# Minibinder variants against a RelE/ParE family toxin

The surface covered by this binder consisted mainly of two helices and the short loop between them, with a pair of phenylalanines set among acidic side chains. It belongs to a RelE/ParE family toxin from a type II toxin-antitoxin system of Desulfovibrionaceae. All structures and binding outcomes described here were computed, not measured.

Target sequence: MSPRSPLIIHWTEAAAKDMDGITDYLFGEGLAFDAVEDYVKRIYSAPHHLATLPGAGKPGRVPSTREWLVKDTPYALIYRVLADRVQILRVMHGSHQFPEQ

Starting binder: MSQNPIKLHTLKGALRFSVRMYEKAPEEEKELLLKHVEIFKKAIETSETAEEAYEKLRNNKEFIEILKKALNLKDPEMRKLAKLFLEELKK

Backbone model:
Amino acid sequence: MSPRSPLIIHWTEAAAKDMDGITDYLFGEGLAFDAVEDYVKRIYSAPHHLATLPGAGKPGRVPSTREWLVKDTPYALIYRVLADRVQILRVMHGSHQFPEQ
Amino acid sequence: MSQNPIKLHTLKGALRFSVRMYEKAPEEEKELLLKHVEIFKKAIETSETAEEAYEKLRNNKEFIEILKKALNLKDPEMRKLAKLFLEELKK
């Protein structure tokens, strides 16, 4: 029996804007291009794990959301599971307060 | 899994950072930084891949000279980016 197809990964506009801010911040911290690329790669790759194991993250601070710390980064994905997709709502630094939404 | 979306996203991040540096720059630095932003933005907008954009920037002698001048700007963040960019374009 083949495994079920992974859920679709959907990046919201808010999460995409979070990624823009992260790369801006990392260049401001003086990271080399390949170091910034490594962070971007890790964050963009993380939802693939959630597409097959959507319950892997912890219950989020906002009802109906979950939180997944991206390995080897200080960033977490804030996401929710819909019938056909994992929806990435935000990408946030783990030390920051998650806004009420 | 292609590295192009990652590299293109990273280039766009560097462009956004460059725009911020231009916006906050002292008046005597704005002309240089505006030219930096204009060339950088055009390279990204006219390219389908990150590799194409890098090649355009690498081969743009004016852009390279701007980066070299940026090594001496007052803003330490822009000096740092200029150094990193010159190193990246050597590849």
């Amino acid at each position: 029996m083949s495994p079920r197809s992974p859920l679709i990964i959907h990046w919201t506009e808010a999460a995409a804007k979070d990624m823009d801010g992260i790369t801006d911040y990392l260049f401001g911290e003086g990271l080399a291009f390949d170091a910034v690329e490594d962070y971007v790669k890790r964050i963009y790759s993380a939802p693939h794990h959630l597409a097959t194991l959507p319950g892997a993250g912890k219950p989020g601070r906002v009802p109906s959301t979950r939180e997944w710390l991206v390995k080897d980064t200080p960033y977490a994905l804030i996401y929710r599971v819909l019938a056909d997709r994992v929806q990435i709502l935000r990408v946030m630094h783990g030390s920051h307060q998650f806004p009420e939404q | 899994m292609s590295q192009n979306p990652i590299k293109l996203h990273t280039l766009k991040g560097a462009l956004r950072f460059s725009v911020r540096m231009y916006e906050k720059a002292p008046e005597e630095e704005k002309e240089l930084l505006l030219k930096h932003v204009e060339i950088f933005k055009k390279a990204i907008e006219t390219s389908e891949t990150a590799e194409e954009a890098y090649e355009k920037l690498r081969n743009n002698k004016e852009f390279i000279e701007i980066l070299k001048k940026a090594l001496n700007l007052k803003d330490p963040e822009m000096r740092k980016l200029a150094k990193l960019f010159l190193e990246e374009l050597k590849k």

The 91-residue minibinder met the target through helices 1 and 5, both of which touched target F27 and F33. Each step changed the running best and was compared with it. Residues belong to the binder unless labelled as the target's.

## Step 1: R16K

R16, on helix 1, lay against target D20 and formed a salt bridge with it. In the prediction, R16K appeared beneficial to binding, and it was carried forward.

K16 touched target D20 and D24 without that bridge. P5 gained contact with target Y44, and H9 with target A16 and T23, while R20 and L84 each lost some packing. The shorter side chain may have let helix 1 settle more favorably.

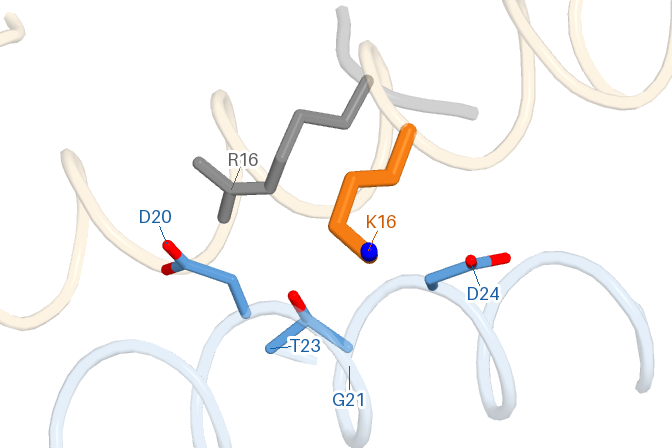
R16K is shown with the old side chain in gray, the new one in orange, and target D20, T23 and D24 in blue. In every panel, a dashed line is a polar contact in that particular model; the text counts only contacts that most of the models share.

## Step 2: I6L and L81P

I6 rested on target E37, V40 and K41, and L81, in helix 5, on target F27 and F33. Introducing I6L and L81P brought a steep decline in predicted binding.

L6 traded target E37 for target Y44, and P81 made no lasting contact. Proline probably disturbed helix 5 as well as removing its packing, though the two changes were not separated.

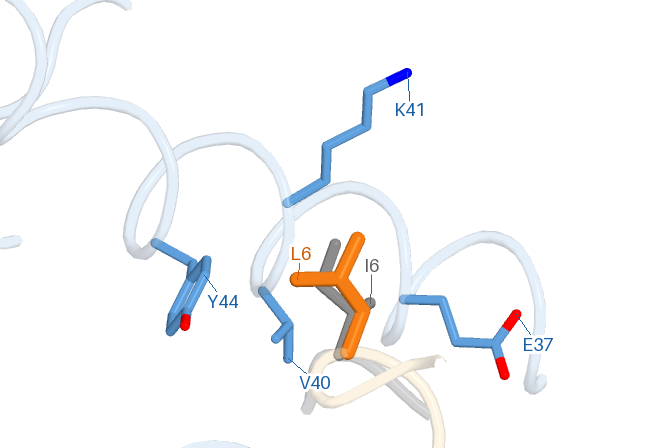
I6L is shown beside target E37, V40, K41 and Y44.

## Step 3: K12R and L81F

K12, on helix 1, touched target D20, while L81 met target F27 and F33. The binder bearing K12R and L81F was predicted to engage the target more tightly than the running best, and replaced it.

Both new residues kept those partners. E77 reached target G28, and L84 left target F33. A ring at position 81 may suit the target's aromatic pair, but the arginine could also have contributed.

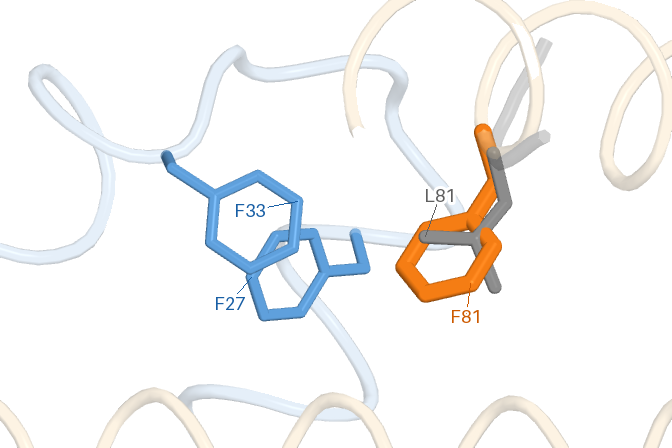
L81F is shown with target F27 and F33.

## Step 4: P5A and L84V

P5, early in helix 1, touched target Y44, and L84, in helix 5, touched target loop residue A32. Binding was computed for P5A with L84V, which together hurt it.

Both contacts survived, V84 added target F33, and H9 added target V40. The contacts did not explain the loss, although valine's lower helix propensity might.

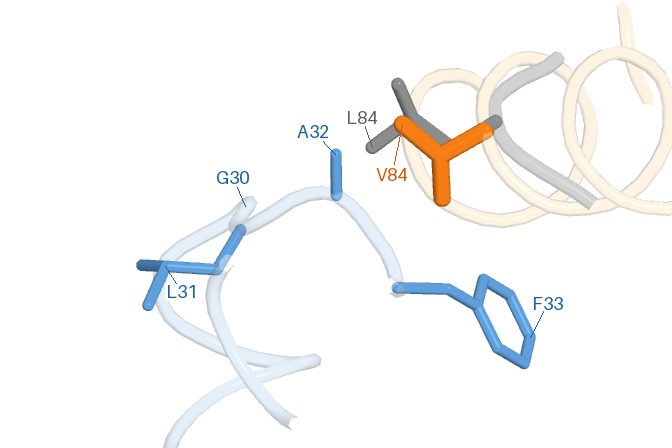
L84V is shown near target G30, L31, A32 and F33.

## Step 5: T10I

T10, on helix 1, sat among target F27, F33, V36 and E37. My read on the T10I prediction was a probable loss in affinity.

I10 touched the same four residues. This enclosed spot may favor threonine's smaller size or its hydroxyl.

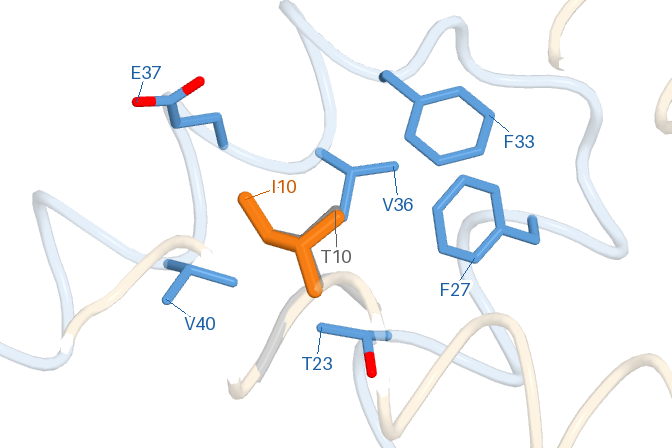
T10I is shown among target F27, F33, V36 and E37.

## Step 6: T10I and F63N

The same change at T10 was paired with F63N, at a helix 4 position that had no regular target contact. The pair was worth a look because it impaired modelled binding.

This time I10 lost target V36 and I6 lost target E37, while N63 stayed off the interface. Since T10I alone had already been unfavorable, the effect of F63N remained unclear.

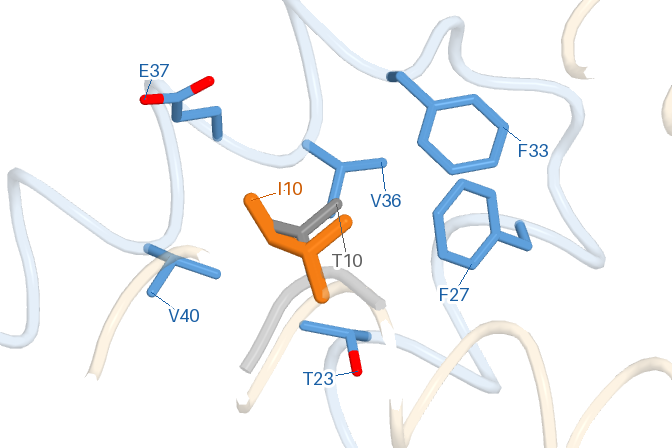
T10I in the double variant is shown with target F27, F33, V36 and E37.

## Step 7: F85R

F85, on helix 5, leaned on target F33. F85R appeared strongly detrimental to predicted binding.

R85 still reached target F33, but T10 lost target V36 and E77 lost target G28. A charged group was probably a poor replacement for a ring in this nonpolar cluster.

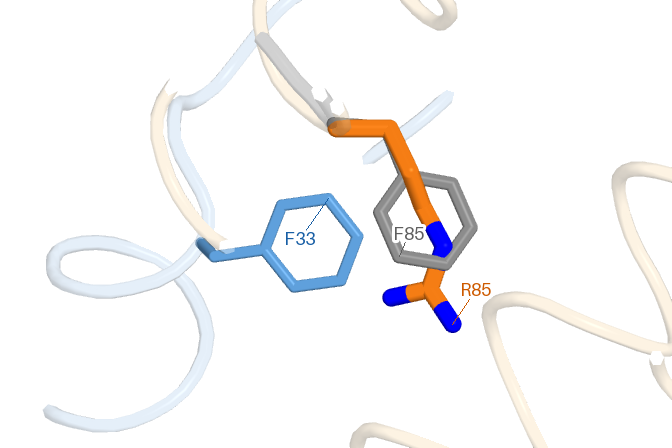
F85R is shown next to target F33.

## Step 8: A14S

A14, on helix 1, nestled against target F27 and F33. Introducing A14S gave a decline in computed binding.

S14 kept both contacts. The likely cost was a hydroxyl placed against two rings, with no good hydrogen-bond partner to replace water.

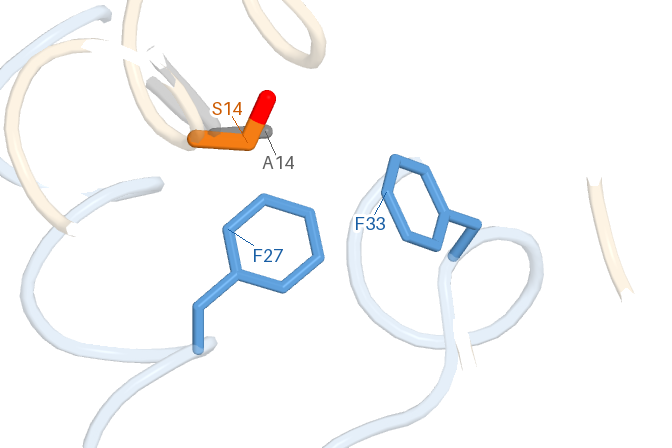
A14S is shown with target F27 and F33.

## Step 9: R20Y

R20, farther along helix 1, formed a salt bridge with target D24. The binder bearing R20Y was predicted to engage the target far less tightly than the running best.

It could not be placed reliably on the target, so its contacts were unknown. Losing the charge pair was one plausible cause, and the ring's bulk another.

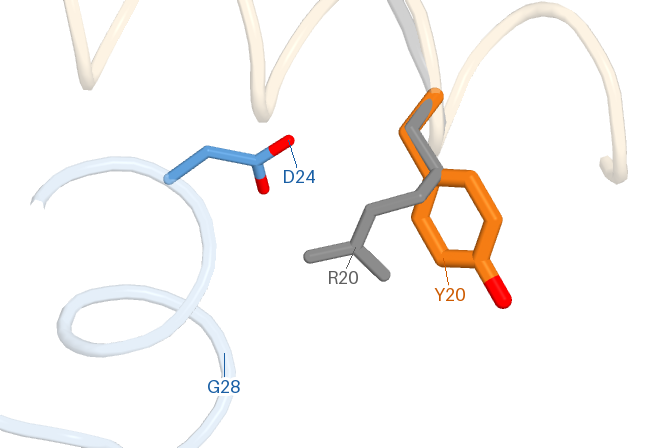
R20Y is shown near target D24 and G28, with the variant laid onto the earlier design's pose.

## Step 10: G13I and F85I

G13, in helix 1, made a backbone hydrogen bond to target T23, and F85 touched target F33. Binding was modelled for G13I with F85I, which hurt it badly.

I13 pressed on target T23, F27, F33 and V40, I85 lost its hold, and the binder shifted. K7's salt bridge to target E37 broke, though K16 gained one to target D24. Bulk at position 13 may have displaced the helix, but F85I could share the blame.

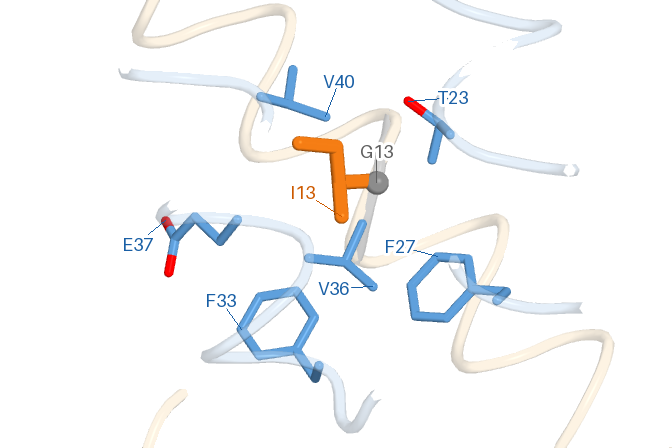
G13I is shown among target T23, F27, F33 and V40, with the old binder laid onto the new pose.

## Step 11: F17L and K91R

F17, on helix 1, covered target D24, F27 and G28, while the terminal K91 only grazed target D34. I read the prediction for F17L with K91R as a probable loss in affinity.

L17 retained only target F27, and R91 had no persistent partner. Reduced coverage at position 17 seemed the likelier cause, although it was not isolated.

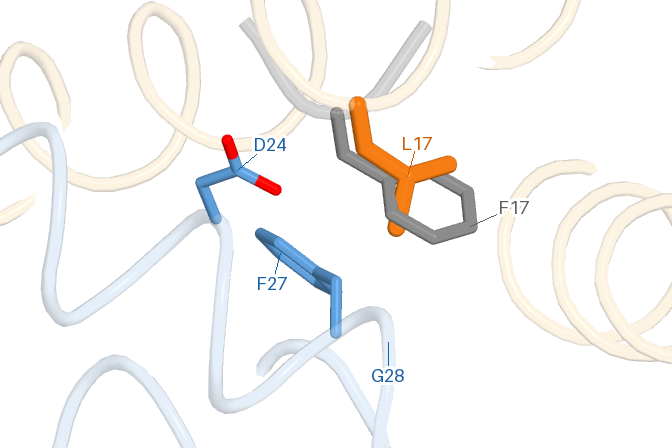
F17L is shown against target D24, F27 and G28.

## Step 12: F17D

F17D replaced the same ring over target D24, F27 and G28. It merited a look because it severely impaired predicted binding.

D17 touched target F27 and made a backbone hydrogen bond to target D24, but brought the two negative charges close together. F81 also lost target F27. Repulsion and reduced nonpolar packing probably both mattered.

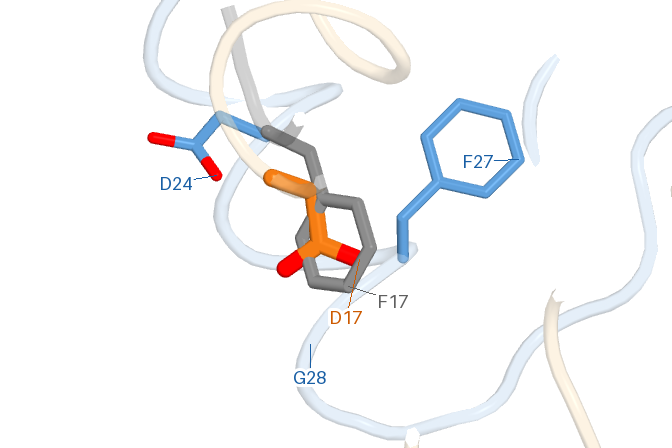
F17D is shown against target D24, F27 and G28.

## Step 13: I6Y

I6, near the start of helix 1, lay across target E37, V40 and K41. I6Y appeared detrimental to computed binding.

Y6 kept those partners and added target Y44, while T10 lost target E37. The larger ring may have fitted less well despite its longer reach.

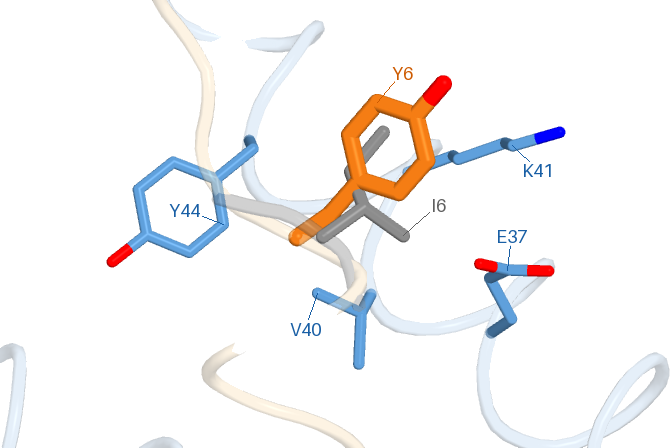
I6Y is shown beside target E37, V40, K41 and Y44.

## Step 14: G13L

G13 met the target only through its backbone hydrogen bond to target T23. Introducing G13L alone produced a large decline in predicted binding.

L13 contacted target T23, F27, F33, V36 and E37. The binder again shifted, with I6 losing target E37 and V40 and K7 losing its salt bridge. This suggested that the original pose had no room for a bulky side chain here.

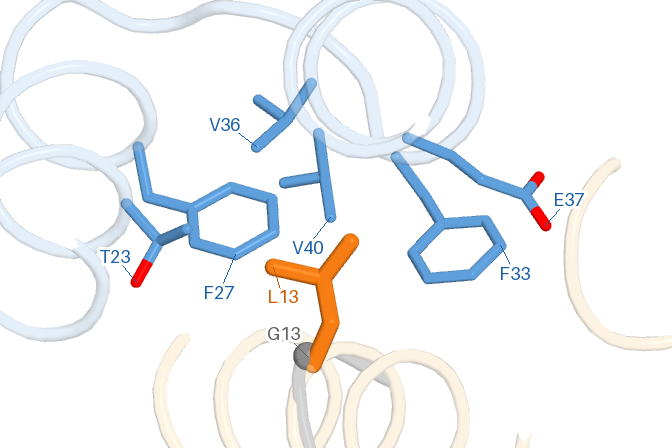
G13L is shown among target T23, F27, F33, V36 and E37, with the old binder laid onto the new pose.

## Step 15: H9T and E77K

H9, on helix 1, touched target A16 and M19 and made hydrogen bonds to target D20 and T23. E77, on helix 5, touched target G28. The binder bearing H9T and E77K was expected to engage the target more tightly than the running best, and both changes were kept.

T9 met target M19, V40 and Y44, hydrogen-bonding to the tyrosine, and K77 stayed on target G28. Some contacts went, including G13's hydrogen bond. Threonine's fit, lysine's charge near an acidic surface, or both could explain the gain.

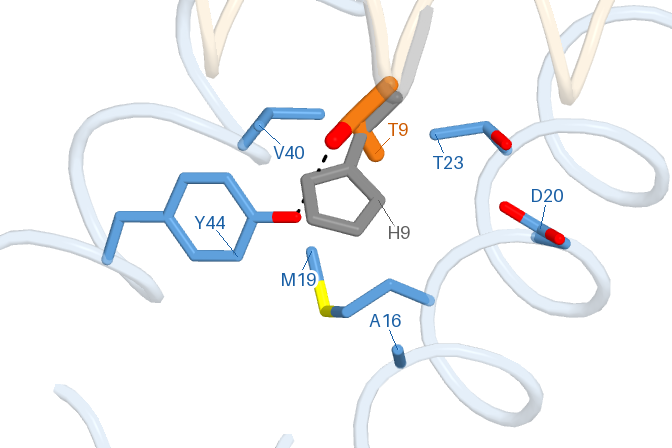
H9T is shown with target A16, M19, D20, T23, V40 and Y44.

## Step 16: M21I and F85L

M21, on helix 1, had no consistent target contact, and F85 rested on target F33. Binding was computed for M21I with F85L, which neither helped nor hurt appreciably, so the running best stood.

I21 remained off the interface, L85 kept target F33, and T10 regained it. Leucine seemed an adequate nonpolar substitute, at least in this pairing.

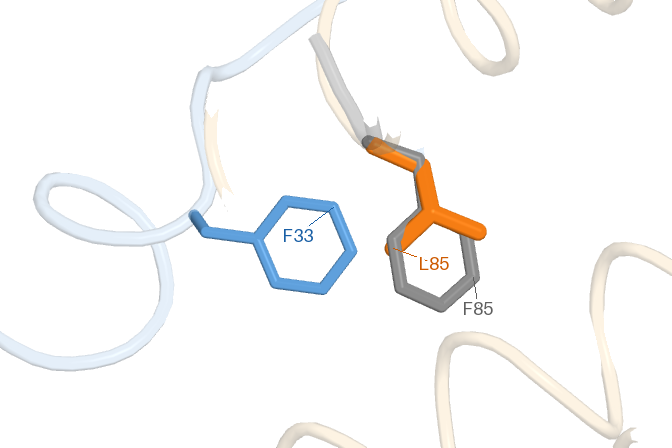
F85L is shown next to target F33.

## The best design

The highest-ranked variant carried H9T, K12R, R16K, E77K and L81F. It was predicted to bind far better than the starting binder, with a confidently modelled interface.

Final binder: MSQNPIKLTTLRGALKFSVRMYEKAPEEEKELLLKHVEIFKKAIETSETAEEAYEKLRNNKEFIEILKKALNLKDPKMRKFAKLFLEELKK

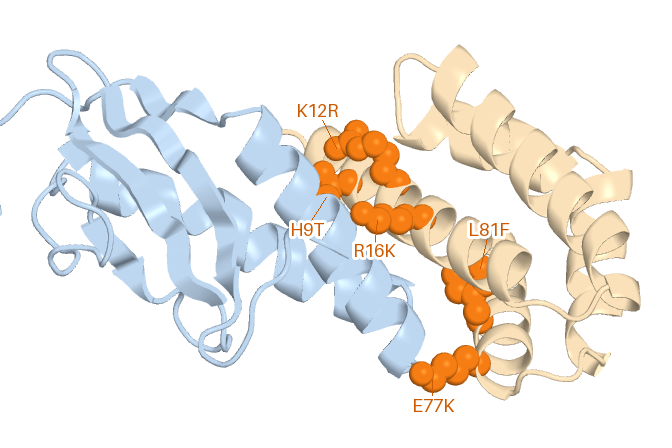
The final complex is shown with the target in pale blue, the binder in pale orange, and side chains that differ from the start as orange spheres.

## What this target wants from a binder

The predictions favored nonpolar cover for target F27 and F33: alanine at binder position 14, phenylalanine at 17 and 81, and phenylalanine or perhaps leucine at 85. Along helix 1, they favored glycine at 13, threonine over isoleucine at 10, and isoleucine over tyrosine at 6.

Around that center, the favored design set positive side chains against acidic ones: K7 at target E37, and R12, K16 and R20 along target D20 and D24. T9 and K77 were supported only as a pair, as were R12 and F81.

The predictions argued against bulk at 13, a hydroxyl at 14, an acid at 17, tyrosine at 20, arginine at 85 and, probably, proline within helix 5. They rewarded a match in size and chemistry more reliably than reaching additional target residues.